# Fitting a nanobody to an alligator Myb/SANT-like protein

The target was the Myb/SANT-like DNA-binding domain-containing protein from Alligator mississippiensis.

Target sequence: MSQKAKASSMELTPQEDDTFDACGHNWTQEELEDLINFWSEERIIDRLESRRNKPVYVEIAKGMQVRGHNRDWTQVYCKIKSLRSAFYRAKDANSF

Starting nanobody, numbered sequentially along the chain: EVQLVESGGGLVQAGGSLRLSCVASGIKIRNFFNAWYRQPPGNERDWVATIFLRRIDYADSVKGRFTVSRDNAKNTLYLQMNSLEPEDTATYYCWDYIFQIWGQGTLVTVSS

Computed backbone of the complex, before any changes:
Amino acid sequence: MSQKAKASSMELTPQEDDTFDACGHNWTQEELEDLINFWSEERIIDRLESRRNKPVYVEIAKGMQVRGHNRDWTQVYCKIKSLRSAFYRAKDANSF
Amino acid sequence: EVQLVESGGGLVQAGGSLRLSCVASGIKIRNFFNAWYRQPPGNERDWVATIFLRRIDYADSVKGRFTVSRDNAKNTLYLQMNSLEPEDTATYYCWDYIFQIWGQGTLVTVSS
Repeated sequence: MSQKAKASSMELTPQEDDTFDACGHNWTQEELEDLINFWSEERIIDRLESRRNKPVYVEIAKGMQVRGHNRDWTQVYCKIKSLRSAFYRAKDANSF
Repeated sequence: EVQLVESGGGLVQAGGSLRLSCVASGIKIRNFFNAWYRQPPGNERDWVATIFLRRIDYADSVKGRFTVSRDNAKNTLYLQMNSLEPEDTATYYCWDYIFQIWGQGTLVTVSS
């Protein structure tokens, strides 16, 4: 068994074949944790439901980039939208 | 490392109540995408409820009887189960969509 030491899955394989997904492929657990932590901040969570929320996605993306994640605001927007959609479809995952 | 641990299961008479707990470690459960599922003996796992941020959704079979809540200070997700019926007998699992991990489950047996 390899050194699954957090798999230190460094970003050594850039998006050579990833030409499709607007959210970006392969969000890591660390990226998802940071995204949700930013989303859940008191000063962020309610602003994402307001009409002027593009600056909020930009703010989240800047925080993500400060933490070393290569995600721009459109990828953040797309992933947040995807997570919201998954919430409503959770009932269809009876087996996981 | 992220873990979810369910507890609070047991034997209860029909019409009774139980509260299940799902304690998280390695993550803050406050705002994570979580769900309760259950697996009746000999059957497939069924969805019970989902909570994400401020939204909660329930399976029709448990609406009005089950309530999901969160205690952020204790990093714990709860499932309050009232008016239990024998068909609620199952192993109940806590699931986190973000990290795609299950707890080990807690058995609830509802006797008629």

The structures and binding effects described here are computed estimates that only experiments could confirm.

## CDR3 and CDR2 along the target's helices

The first step swapped Y to R at position 97, in the binder's CDR3, and the variant was predicted to bind worse. The tyrosine had rested against the target's L83 and A86, a nonpolar surface that probably offered little to a charged side chain. The arginine variant could not be placed reliably, so that reading was tentative. The starting design stayed.

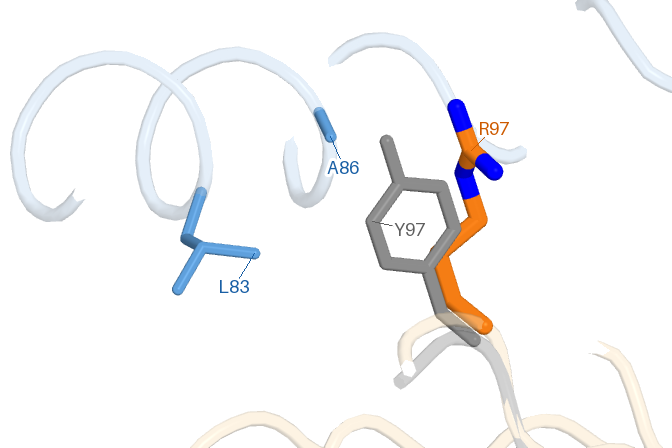
Y to R at position 97, laid onto the earlier pose, with the old side chain in gray, the new one in orange and target residues L83 and A86 in blue. Only one of the repeated predictions is pictured each time, with dashes for its possible hydrogen bonds; some don't hold up in repeat predictions, and the text doesn't count them.

Once D to R at position 57 was in CDR2, predicted affinity was higher. The aspartate had only grazed the target's F87. Arginine lay along F87 and Y88 and hydrogen-bonded to their backbone, despite the like charge of the target's K91 nearby. A longer side chain covering this aromatic patch probably helped, and R57 was carried forward.

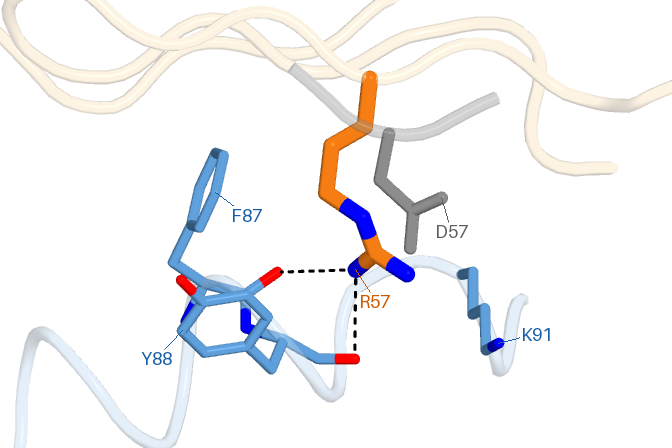
D to R at position 57, beside target residues F87, Y88 and K91.

All told, the variant with I to V at position 56 bound about as well in the predictions as the best design so far. Both side chains at this CDR2 site merely brushed the target's F87, so removing a methyl group apparently mattered little. Isoleucine stayed.

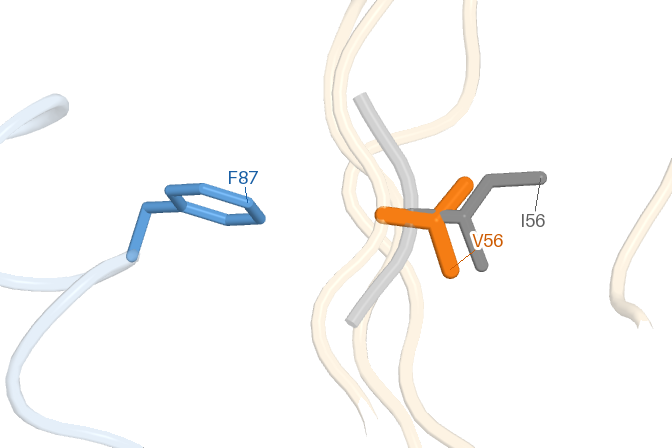
I to V at position 56, near target residue F87.

The binder with R to F at position 54, also in CDR2, was predicted to underperform the best design so far. Arginine had formed salt bridges with the target's E42 and D46 while leaning on I45. Phenylalanine kept only the I45 contact, and the binder's N31 also let go of the target's S40. This acidic patch seemed to favor a positive charge, and R54 was retained.

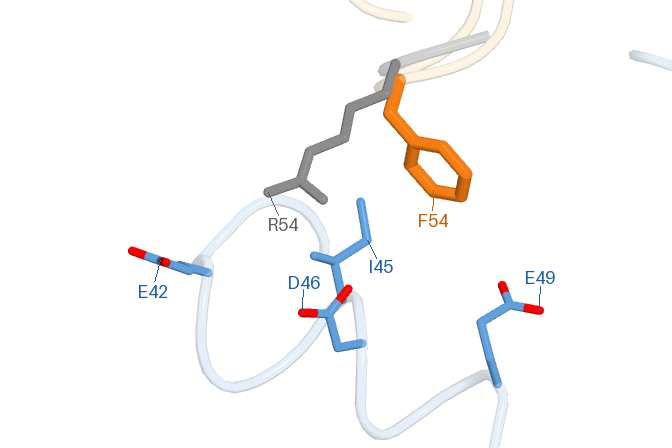
R to F at position 54, with target residues E42, I45, D46 and E49.

## Where CDR1 and CDR2 met the target

Following the swap of F to A at position 52, in CDR2, modelled binding was far weaker. The phenylalanine ring had nestled among the target's I36, W39, L83 and F87. No trustworthy pose emerged for the variant, but alanine's methyl group was presumably too small to fill that hydrophobic space. The swap was dropped.

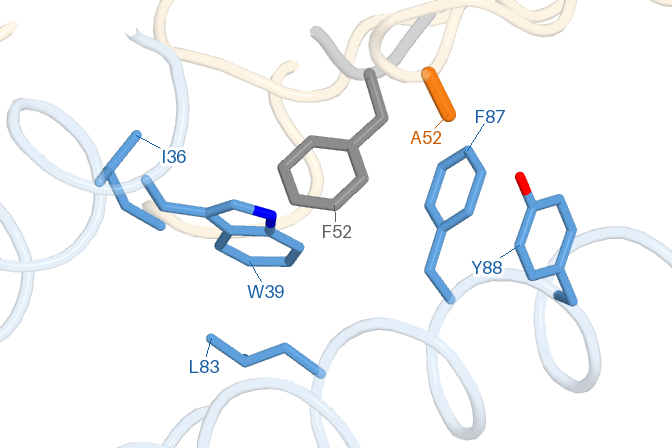
F to A at position 52, with target residues I36, W39, L83, F87 and Y88.

The variant with F to V at position 33, in CDR1, was expected to bind worse. The ring had pressed against the target's A86 and F87, whereas valine scarcely reached them or L83. The binder's N31 gained contact with the target's I36 but lost its hydrogen bond to S40. Hydrophobicity without reach was apparently not enough, and F33 stayed.

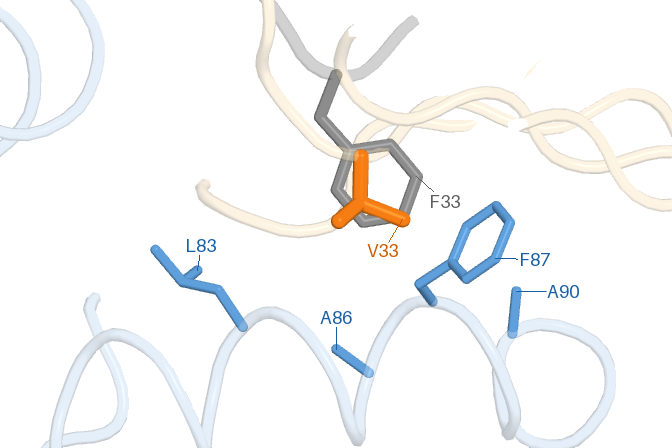
F to V at position 33, with target residues L83, A86, F87 and A90.

With R to I at position 55 in CDR2, computed affinity was far lower. Isoleucine preserved contact with the target's F87 but gave up a salt bridge to E49 and a hydrogen bond to Y88. The binder also shifted: although it made new contacts elsewhere, its F52 came away from the target's I36 and L83. That disturbance may have mattered as much as the lost polar bonds. Arginine was kept.

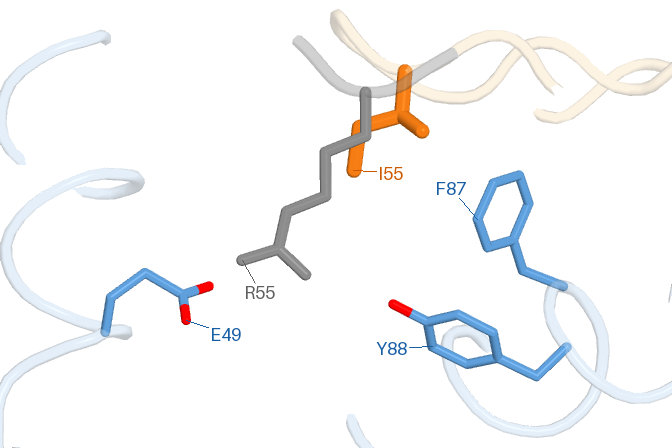
R to I at position 55, with target residues E49, F87 and Y88.

Overall, the variant with F to R at position 32, in CDR1, was predicted to bind far more strongly. Phenylalanine had sat against the target's E33 without answering its negative charge. Arginine kept that contact and added a salt bridge. The pose shifted too, bringing the binder's F33 onto the target's L83, and the binder's I98 onto the target's Q29 and E33. Charge pairing and closer packing probably both contributed, and R32 joined R57 in the best design so far.

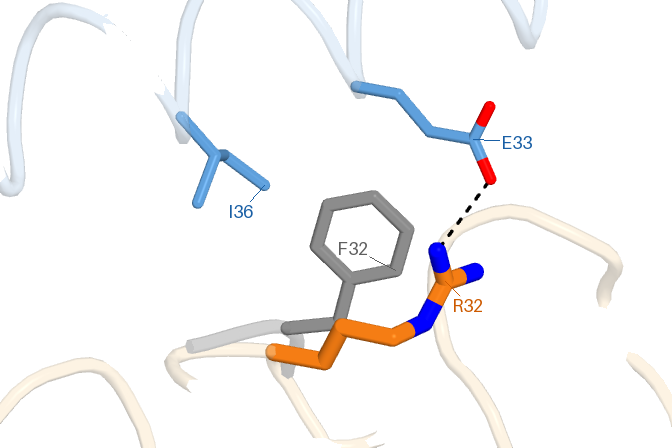
F to R at position 32, with target residues E33 and I36.

## CDR2 around the target's F87

The binder with F to W at position 52 fell far behind the best design so far in the predictions. Tryptophan still touched the target's W39, L83 and F87, and it reached R84, but it lost I36. The binder's R32, F33 and W102 each lost some packing as well. The larger ring seemed to fit poorly enough to unsettle other contacts, and it was discarded.

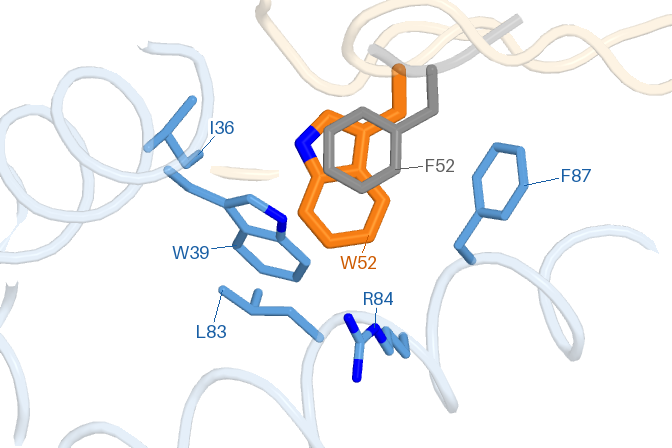
F to W at position 52, with target residues I36, W39, L83, R84 and F87.

After the swap of F to K at position 52, predicted binding was again far weaker. The variant's position on the target was too uncertain to read contacts from. Replacing a flat ring with a flexible, charged chain among the target's I36, W39, L83 and F87 was likely costly, since burying a charge strips it of water. Phenylalanine remained.

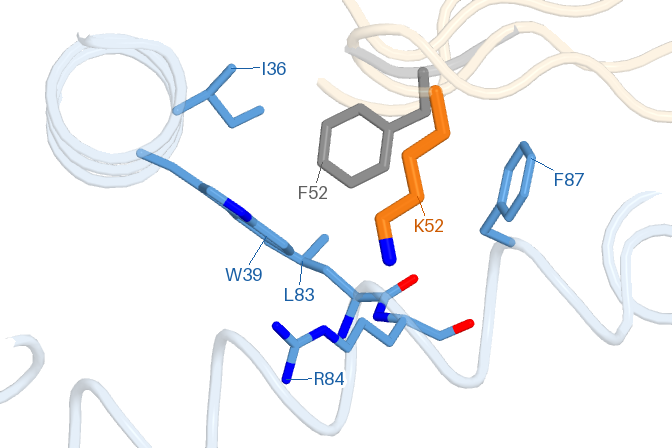
F to K at position 52, laid onto the earlier pose, with target residues I36, W39, L83, R84 and F87.

The variant with I to R at position 51 was computed to bind far worse and was set aside. Neither side chain did more than skim the target's F87, so the direct contacts did not explain the drop. Elsewhere, the binder's R57 lost its hydrogen bond to the target's Y88 backbone, and the binder's R32 and I98 lost packing against the target's E33. Isoleucine may have been supporting the shape of CDR2.

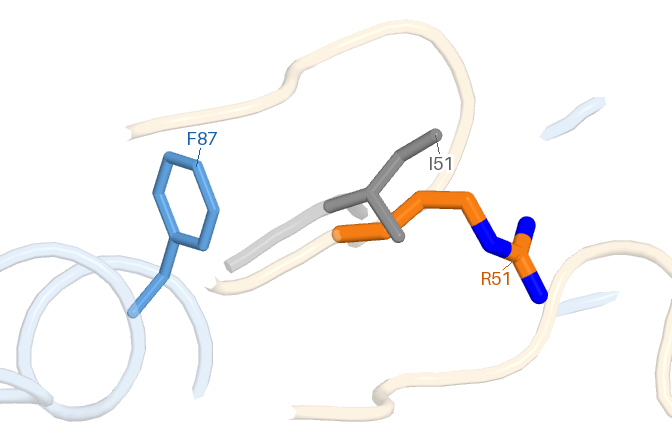
I to R at position 51, near target residue F87.

## CDR3 and the target's C-terminal end

Once Q to K at position 100 was in CDR3, expected affinity was essentially unchanged. Glutamine had made only glancing contact with the target's F96, and lysine found no lasting partner. The binder's W102 also slipped off F96, without evident cost. Position 100 appeared peripheral, and glutamine stayed.

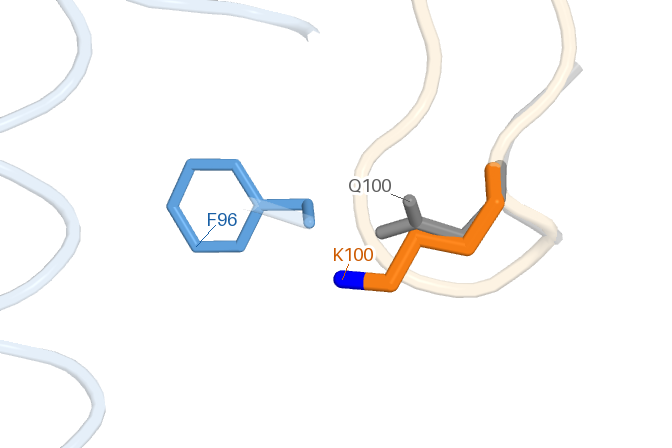
Q to K at position 100, near target residue F96.

On balance, the variant with W to Y at position 95, also in CDR3, was modelled as binding more weakly. Tryptophan had lain against the target's F96, while tyrosine met A93 instead. The binder's W102 gained contact with A93 too, but its Y97 left the target's L83, and its I98 left the target's Q29 and E33. The bigger ring may have helped seat the whole loop, and it was retained.

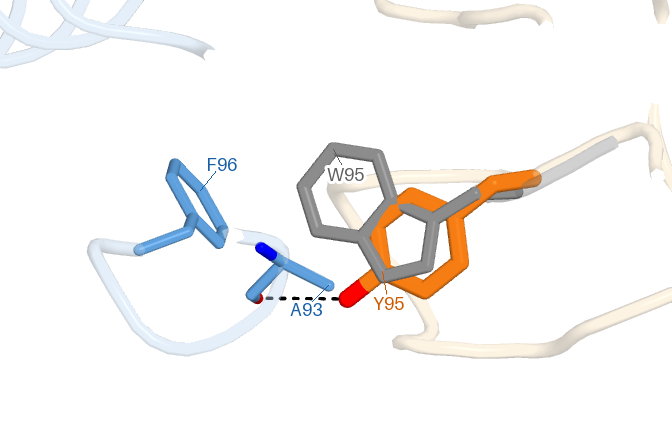
W to Y at position 95, with target residues A93 and F96.

## CDR2 beside the target's F87 and Y88

The binder with R to L at position 57 roughly matched the best design so far in predicted binding. Leucine covered the target's F87 and Y88 as arginine had, but without the hydrogen bonds to their backbone. This suggested that the earlier gain came from packing, or from removing aspartate, more than from those bonds. R57 stayed in place.

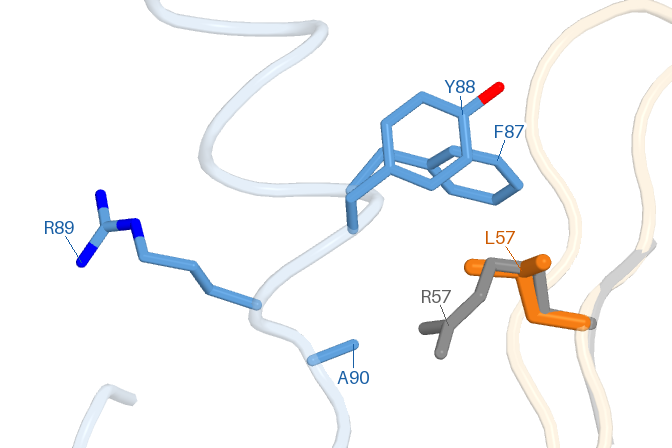
R to L at position 57, with target residues F87, Y88, R89 and A90.

Following the swap of F to D at position 52, the binder was expected to hold the target far more weakly. Aspartate left the hydrophobic cluster, forming a salt bridge with the target's R84 and a hydrogen bond to Y88 in a shifted pose. The binder's R32 lost its salt bridge to the target's E33, and its N31 lost the hydrogen bond to S40. The new bonds apparently could not repay those losses, and the swap was rejected.

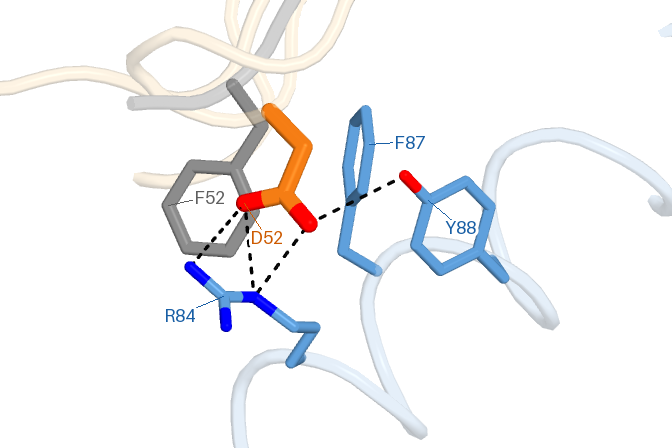
F to D at position 52, with the old binder laid onto the new pose beside target residues R84, F87 and Y88.

The variant with R to F at position 55 was predicted to bind about equally well. By this step, arginine's only contact was with the target's F87, and phenylalanine kept it while adding I45. Charge therefore seemed dispensable in this pose. The isoleucine tried earlier may have suffered from its shorter, branched shape, though it was also tested before the binder carried R32. Arginine remained.

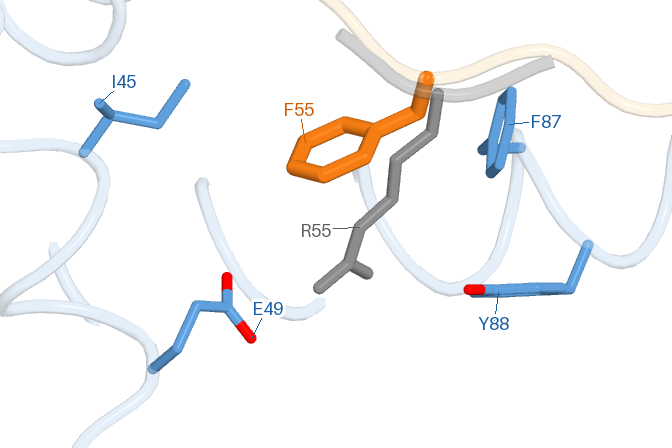
R to F at position 55, with target residues I45, E49, F87 and Y88.

## The target's helix from Q29 to S40

With I to L at position 98 in CDR3, computed affinity stayed about level. Isoleucine had touched the target's Q29, L32, E33 and I36. Leucine held on to L32 and I36, and its backbone hydrogen-bonded to Q29. Either side chain seemed able to cover the nonpolar part of this helix, and isoleucine was kept.

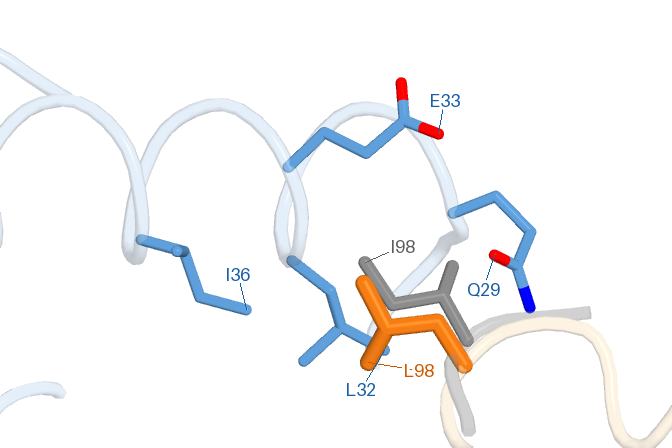
I to L at position 98, with target residues Q29, L32, E33 and I36.

All told, the variant with I to G at position 98 was predicted to bind far more weakly. Glycine made the same backbone hydrogen bond to the target's Q29 as leucine, but had no side chain to offer L32 or I36. The binder's R32, F33 and W95 lost packing too. The comparison pointed to a need for hydrophobic bulk, although glycine's flexibility may also have hurt. The swap was dropped.

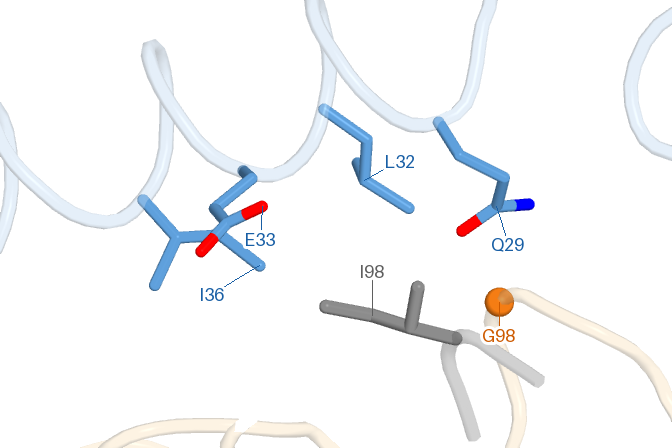
I to G at position 98, with target residues Q29, L32, E33 and I36.

The binder with L to T at position 53, in CDR2, trailed the best design so far by a wide predicted margin. Leucine had fitted against the target's W39, S40 and I45, while the shorter, more polar threonine hardly reached S40 and I45. The binder's N31 also lost its hydrogen bond to S40. The site probably needed a longer nonpolar side chain, and leucine stayed.

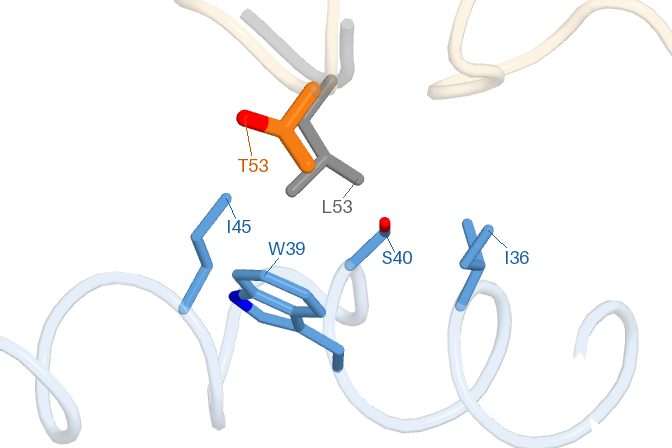
L to T at position 53, with target residues I36, W39, S40 and I45.

## The interface as a whole

The best design overall carried D to R at position 57 and F to R at position 32. It was predicted to bind far better than the starting nanobody, and its interface was modelled with confidence.

Final sequence: EVQLVESGGGLVQAGGSLRLSCVASGIKIRNRFNAWYRQPPGNERDWVATIFLRRIRYADSVKGRFTVSRDNAKNTLYLQMNSLEPEDTATYYCWDYIFQIWGQGTLVTVSS

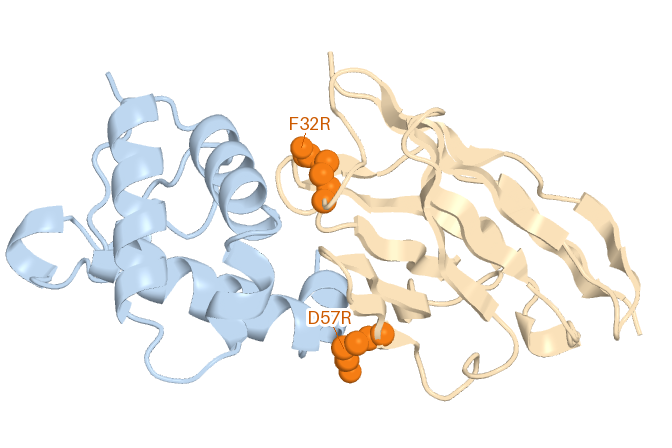
The final complex, with the target in pale blue, the binder in pale orange and the swapped side chains, R32 and R57, as orange spheres.

The predictions favored a binder built around a closely fitted hydrophobic center, with F52 set among the target's I36, W39, L83 and F87. Around it, they preferred a large ring at binder position 33, leucine at 53, tryptophan at 95, tyrosine at 97, and isoleucine or leucine at 98.

At the target's acidic patches, they favored positive charge, with the binder's R32 facing the target's E33 and the binder's R54 facing D46. Position 57 did best with a side chain that covered the target's F87 and Y88, whether arginine or leucine. Position 55 accepted arginine or phenylalanine, and positions 56 and 100 tolerated the swaps tried.

The predictions argued against replacing F52 with anything much smaller, larger or charged, and against shrinking binder positions 33, 53, 95 or 98. They also disfavored isoleucine at 55, losing the charge at 54, and arginine at 51 or 97. Adding arginine was favored only where it found an acidic partner or an aromatic surface to lie along.